# Mutating a minibinder against an HTH hxlR-type domain-containing protein

The target is an HTH hxlR-type domain-containing protein.

Target sequence: MAIENVKCPITSFLMLVGGKWKPIILYYLALGPKRFGEIDVRINGLSRKVLTEQLKELERDGFVTRKAYRESPPRVEYELTAEGSSLSNVFDSMEAWVNQYKEKMS

Starting binder: SQEEEEEGESAAARARKFRTFLLLMALLRVQQARESGASAEELEEVKSHLRSHIPLAEDDPEAIALIEAFLQ

The predicted pose of the binder on its target:
């Protein structure tokens, strides 16, 4: 039996930036660069191990960059890349559609 | 000097759009759990996660109302 999953751009998008933790991590980074601890303390229920894994995936996929500053001890910050920041264009379209829909149904 | 910039508002506006996305994802996880017949424990876990986002949406009464409706 050959089971063929339909390639869906929306499924691909959600696998990259969806799920339980990535949306809220991206939200906090949209506010500006953050140290690991600054992200960790804001997200209740997220273990440091899982946060590390999520940040590595977001970095691998090109949405987040890790910057290490030459200090003693070293300072590391995470921030959205240009690609990560451009996700706001997708969210703009969703908001615009909802606002227009609500005006029609009011 | 007249330097009308929206740099701070622009960053806040961008973050608000990401907030919309994160709330959507949390709401959808609750709906998916219900439609898949998740256990009461699993459903409470996804509801608890959604509930933790309420402080992020306090400036948006419509979002709060939607969250509360999904928590029922």
């Amino acid at each position: 039996m050959a089971i063929e999953n339909v390639k869906c751009p929306i499924t691909s998008f959600l696998m990259l930036v969806g799920g339980k933790w990535k949306p809220i991590i991206l939200y906090y980074l949209a506010l500006g660069p953050k140290r690991f601890g600054e992200i960790d303390v804001r997200i209740n229920g997220l273990s440091r191990k899982v946060l590390t894994e999520q940040l590595k995936e977001l970095e691998r996929d090109g949405f987040v960059t890790r910057k290490a500053y030459r200090e003693s001890p070293p300072r590391v910050e995470y921030e959205l890349t240009a690609e990560g920041s451009s996700l706001s264009n997708v969210f703009d379209s969703m908001e615009a559609w909802v606002n227009q829909y609500k005006e029609k149904m009011s | 000097s007249q330097e009308e910039e929206e740099e701070g508002e622009s960053a806040a506006a961008r973050a608000r759009k990401f907030r919309t996305f994160l709330l959507l994802m949390a709401l959808l996880r609750v709906q998916q759990a219900r439609e898949s017949g998740a256990s009461a424990e699993e459903l409470e876990e996804v509801k608890s996660h959604l509930r933790s986002h309420i402080p992020l949406a306090e400036d948006d009464p419509e979002a709060i109302a939607l969250i509360e409706a999904f928590l029922q």

Every structure and binding verdict here is a prediction from a modelled interface, not a measurement.

Round 1. The binder takes R to Y at position 14, R to W at 19, F to I at 21 and L to I at 56. R14 hydrogen-bonds to the backbone of target A30, R19 and L56 touch target Y27, and F21 sits among target F13, L14, V17, P23 and F91. The variant underperforms badly in silico and is dropped. It has no reliable pose, but shrinking F21 plausibly leaves a hydrophobic patch underfilled.

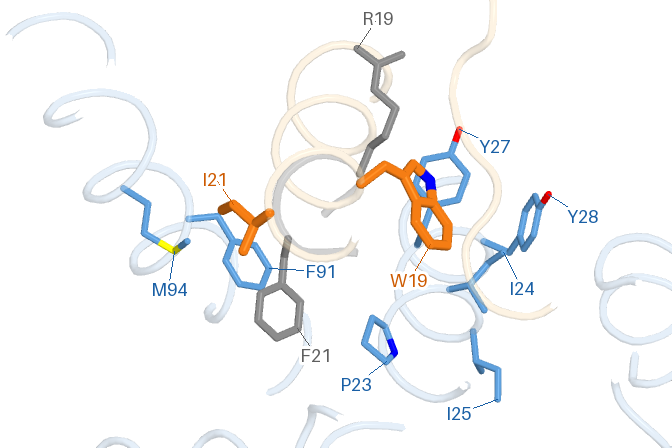
F to I at 21 and R to W at 19 near target P23, Y27 and F91, with old side chains gray, new ones orange and target residues blue. Dashes in these pictures mark polar contacts in a single prediction; the discussion ignores those that don't recur across predictions.

Round 2. The mutations are S to T at position 10, R to L at 14 and H to F at 49. S10 has no lasting contact, while R14 and H49 hydrogen-bond to the target backbone at A30 and K20 respectively. The modelled interface deteriorates. Binder L14 rests on target A30, and F49 on target K20 and W21. Neither side chain can hydrogen-bond, and the new packing may not compensate in this combination.

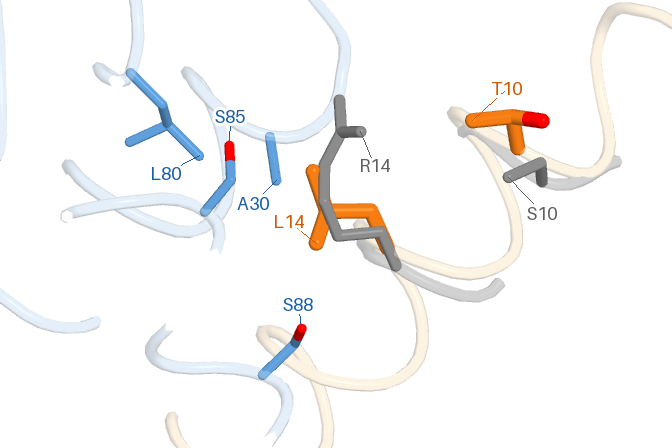
R to L at 14 and S to T at 10, with target A30, L80, S85 and S88.

Round 3. Next come L to V at position 22, H to F at 49 and P to E at 55. L22 lies against target P23, I24 and Y27, H49 meets target K20 and W21, and P55 has no regular partner. A much weaker binder is expected. V22 loses target Y27, probably because valine is too short, while F49 trades target K20 for I24. Either change could contribute.

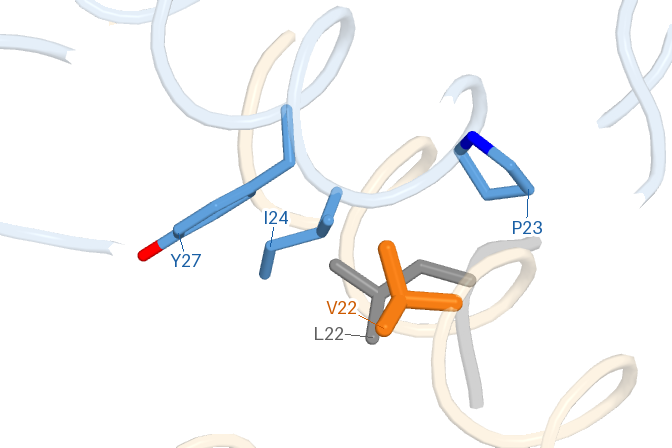
L to V at 22, with target P23, I24 and Y27.

Round 4. The first helix takes R to S at position 16, K to Y at 17, R to S at 19 and L to Q at 22. R16 has no stable contact, K17 forms a salt bridge with target D92, and R19 and L22 share target Y27. The modelled interface deteriorates sharply, leaving no dependable pose. Removing a charge pair and putting a polar group on hydrophobic surface are both likely costs.

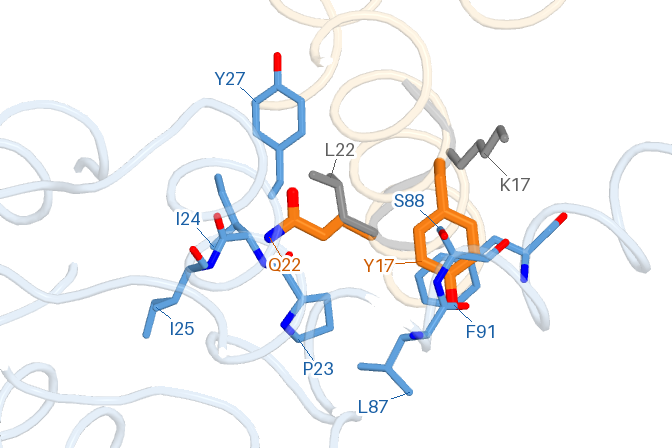
K to Y at 17 and L to Q at 22, with target P23, I24, Y27 and F91.

Round 5. This round combines R to F at position 19, L to W at 22 and E to S at 45. R19 and L22 touch target Y27, and E45 pairs with target K20. In silico, the variant underperforms. F19 keeps target Y27, but W22 holds only target P23 and I24, and S45 merely grazes target K20. A bigger side chain at 22 loses the same contact as a smaller one, suggesting that shape matters.

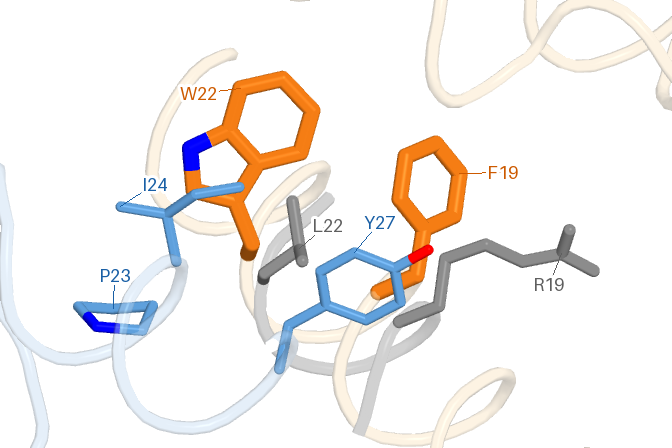
L to W at 22 and R to F at 19, with target P23, I24 and Y27.

Round 6. The changes are R to K at position 14, R to M at 19, L to F at 22 and L to I at 56. R14 meets target A30 and S85, and the other three touch target Y27. The result is expected to be a weaker binder. K14 hydrogen-bonds to target S85 and M19 stays on target Y27, but F22 leaves that ring and I56 only brushes it. Poorer coverage of the tyrosine may be responsible.

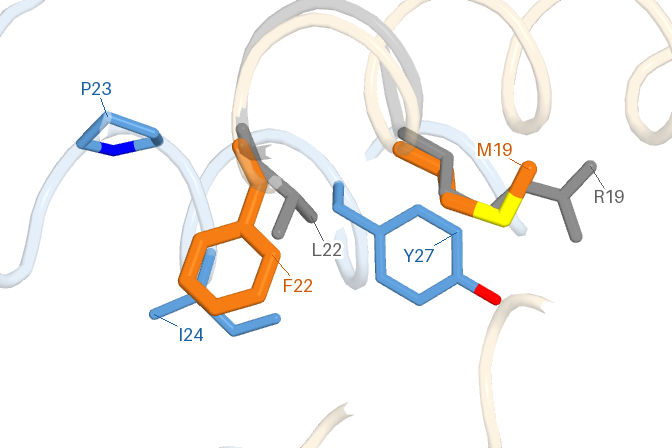
L to F at 22 and R to M at 19, with target P23, I24 and Y27.

Round 7. The binder takes A to V at position 11, R to L at 14 and H to L at 53. A11 grazes target A30, R14 bonds to that residue's backbone, and H53 grazes target I24. This variant outperforms the start in silico and becomes the best design so far. V11 reaches target L31, binder L14 sits on target A30, and L53 remains peripheral. Since leucine at 14 also appears in round 2, the added hydrophobic bulk at 11 or the change at 53 may make the difference.

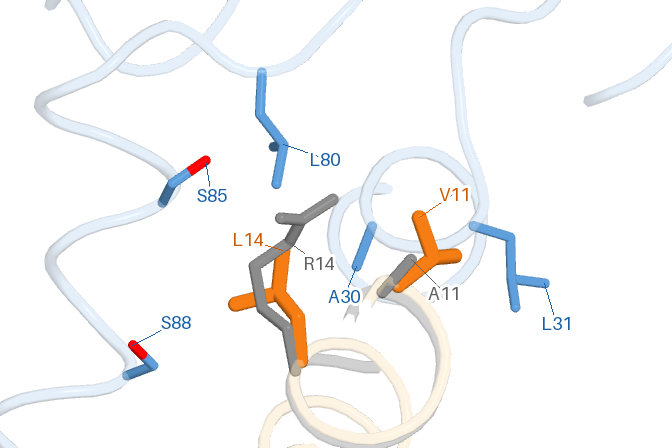
R to L at 14 and A to V at 11, with target A30, L31 and S85.

Round 8. Onto that design go R to H at position 19, F to I at 21 and L to Y at 56. R19 and L56 touch target Y27, and F21 contacts target F13, V17, P23 and F91. Predicted binding is far weaker, and no trustworthy pose emerges. Losing the ring at 21 is again a suspect, though the other mutations could matter as much.

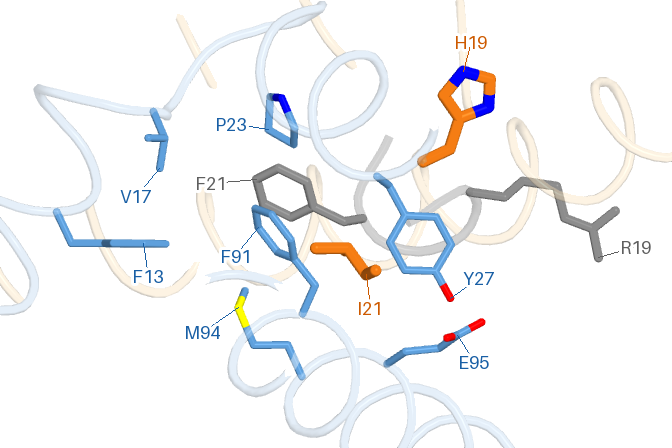
F to I at 21 and R to H at 19, with target F13, V17, P23, Y27 and F91.

Round 9. The mutations are E to A at positions 3 and 7, E to D at 45 and H to F at 49. E3 and E7 have no lasting contacts, while E45 and H49 both engage target K20. The modelled interface improves, and all four carry forward. D45 keeps the salt bridge, and F49 spans target K20, W21 and I24, a patch it covers only partly in rounds 2 and 3. Its value seems to depend on the surrounding sequence.

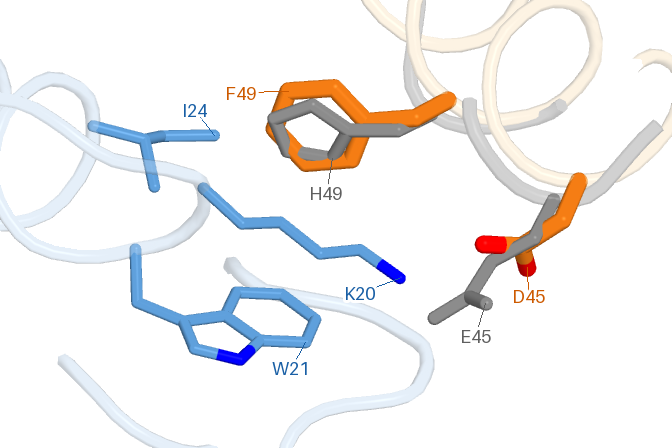
H to F at 49 and E to D at 45, with target K20, W21 and I24.

Round 10. Next are E to Q at position 9, F to Y at 18 and F to I at 21. E9 skims target S88, F18 nestles among target L26, Y27, A30, L80, L87 and F91, and F21 fills the neighbouring patch. The variant underperforms heavily in silico, with no clear placement. A hydroxyl may suit the greasy pocket at 18 poorly, but isoleucine at 21 clouds that reading.

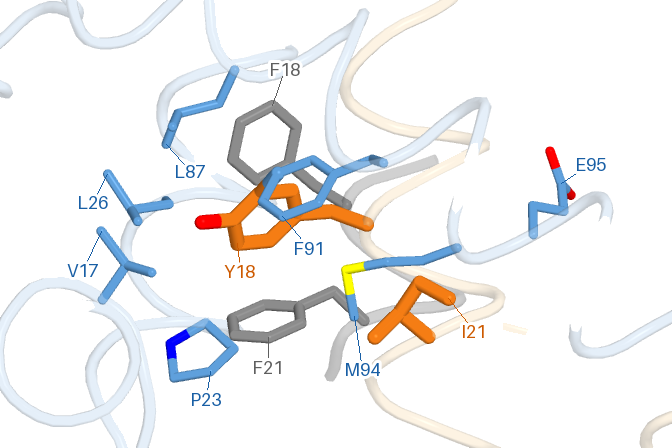
F to Y at 18 and F to I at 21, with target V17, P23, L26, L87 and F91.

Round 11. This round brings Q to P at position 2, E to L at 9, S to E at 52 and E to K at 58. Q2 and E9 brush target A82 and S88 respectively, and the others have no regular partner. Predicted binding is essentially unchanged, so none is kept. The two faint contacts vanish and E52 hydrogen-bonds to target N44, probably minor trades at the rim.

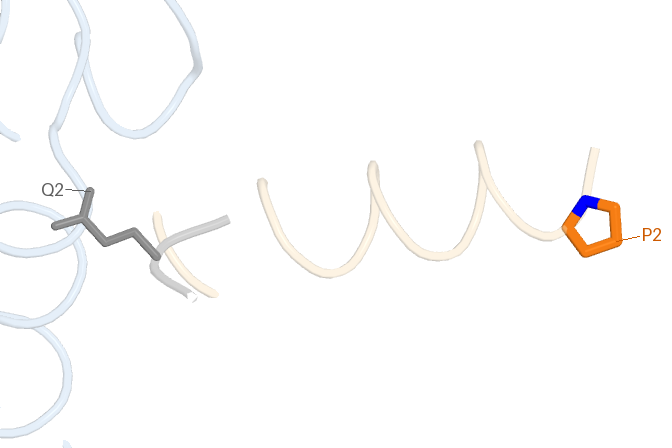
Q to P at 2, with no target residue near enough to draw.

Round 12. The binder takes Q to N at position 2, K to T at 17, F to V at 18 and L to V at 22. Q2 grazes target A82, K17 pairs with target D92, and F18 and L22 cover hydrophobic surface around target Y27. This is expected to be a much weaker binder. Its pose is uncertain, but smaller, β-branched residues likely leave gaps and also favor a helix less.

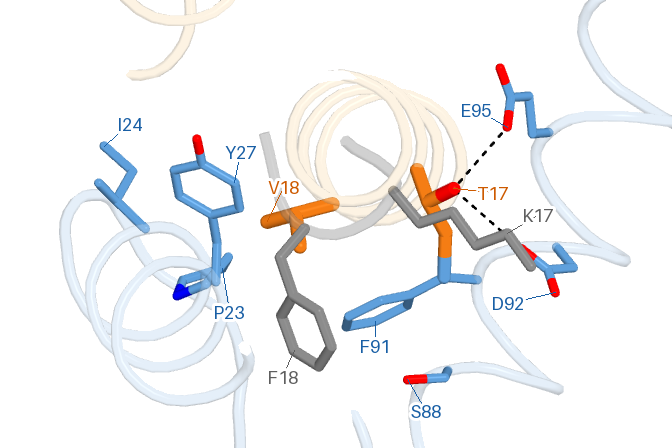
F to V at 18 and K to T at 17, with target Y27, S88, F91 and D92.

Round 13. The changes are E to A at position 6, V to E at 46 and L to I at 56. E6 touches target S85, V46 has no stable contact, and L56 leans on target Y27. In silico, the variant outperforms the best design so far and replaces it. I56 keeps target Y27, A6 loses its contact, and E46 brushes target K20, whose salt bridge to binder D45 disappears. These contacts do not explain the gain.

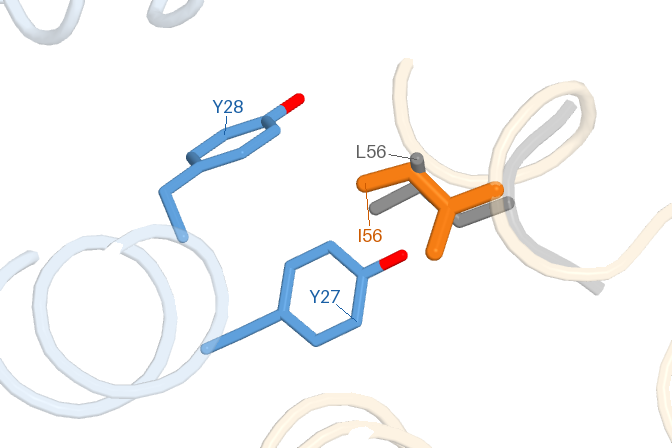
L to I at 56, with target Y27 and Y28.

Round 14. The first helix takes V to Y at position 11, A to I at 15 and K to Y at 17. V11 touches target L31, A15 sits against target A30 and L31, and K17 meets target F91 and D92. The modelled interface deteriorates severely, with no convincing pose. Crowding around 11 and 15 is a plausible cause, as is removing the charge at 17.

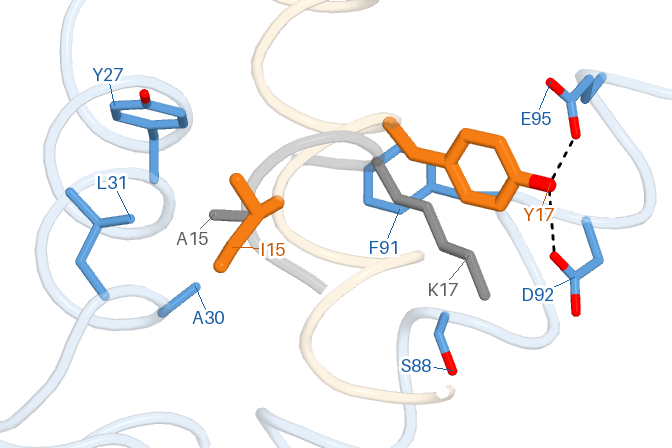
K to Y at 17 and A to I at 15, with target A30, L31, F91 and D92.

Round 15. The mutations are A to P at position 3, E to L at 9, L to Q at 53 and A to L at 69. Of the old residues, only L53 reaches the target, lightly, at I24. Weaker binding is expected. P3 now touches target A82 and L9 skims target S88, while Q53 makes no lasting contact. Position 53 may prefer a hydrophobic residue, though these small changes explain little.

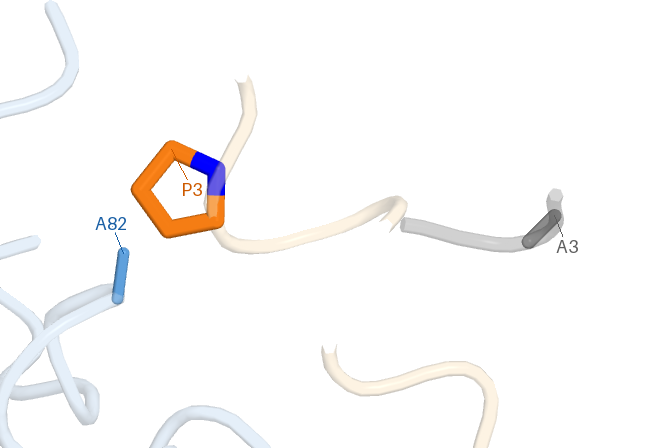
A to P at 3, with target A82.

Round 16. This round combines R to N at position 19, R to Y at 29 and L to P at 53. The old residues meet target Y27, K20 and, faintly, I24 respectively. The variant underperforms by a wide margin in silico. N19 keeps target Y27 and Y29 touches target G19 and K20, but the binder shifts, separating F49 from target I24 and I56 from target Y27. Proline probably distorts the second helix between those two binder residues.

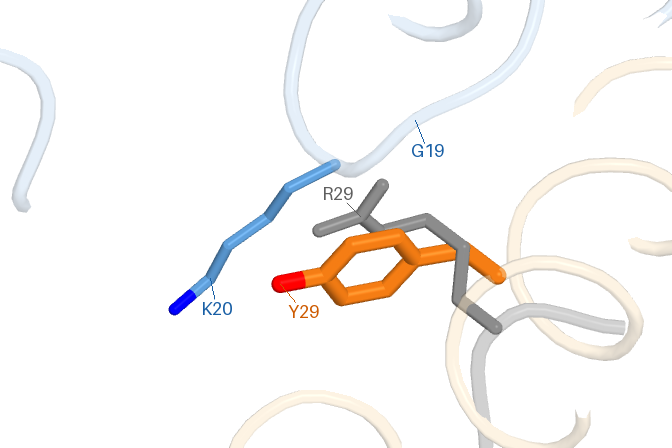
R to Y at 29, with target G19 and K20.

Round 17. The binder takes V to L at position 11, L to K at 22 and F to L at 49. V11 touches target L31, L22 covers target P23, I24 and Y27, and F49 covers target K20, W21 and I24. Predicted binding falls steeply, and the pose is unresolved. A charge on hydrophobic surface at 22 is a likely cost, perhaps compounded by losing the ring at 49.

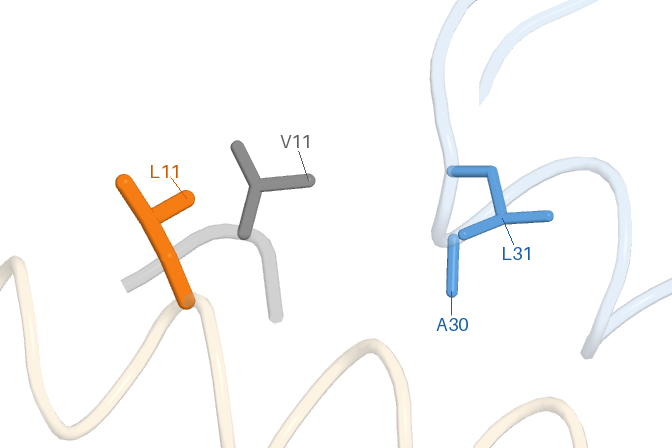
V to L at 11, with target A30 and L31.

The best design overall comes from round 13 and also carries the mutations of rounds 7 and 9. It is expected to be a much stronger binder than the start, and its interface is modelled with confidence.

Final binder: SQAEEAAGESVAALARKFRTFLLLMALLRVQQARESGASAEELEDEKSFLRSLIPIAEDDPEAIALIEAFLQ

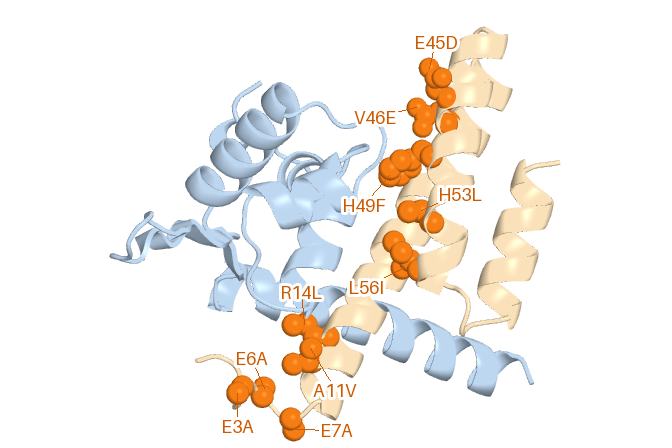
The final complex, with the target pale blue, the binder pale orange and side chains that differ from the start as orange spheres.

For this target, the predictions favor a hydrophobic face on the binder's first helix. F18 fills the pocket around target L26, L87 and F91, F21 covers target F13, V17 and P23, and L22 spans target P23, I24 and Y27, with M25 alongside on target L14 and P23. Small to medium nonpolar residues at 11, 14 and 15 suit target A30 and L31. At the edges, K17 supplies a positive charge for target D92, and R19 and R29 lie against target Y27 and K20 respectively.

On the second helix, the favored combination has phenylalanine at 49 over target K20, W21 and I24, leucine at 53 and isoleucine at 56 beside target Y27. The salt bridge from position 45 appears dispensable.

The predictions argue against replacing binder K17, F18, R19, F21 or L22, adding large side chains at 11 and 15, or putting proline inside the second helix. Every round changes several residues at once, so each of these preferences is an inference from combinations.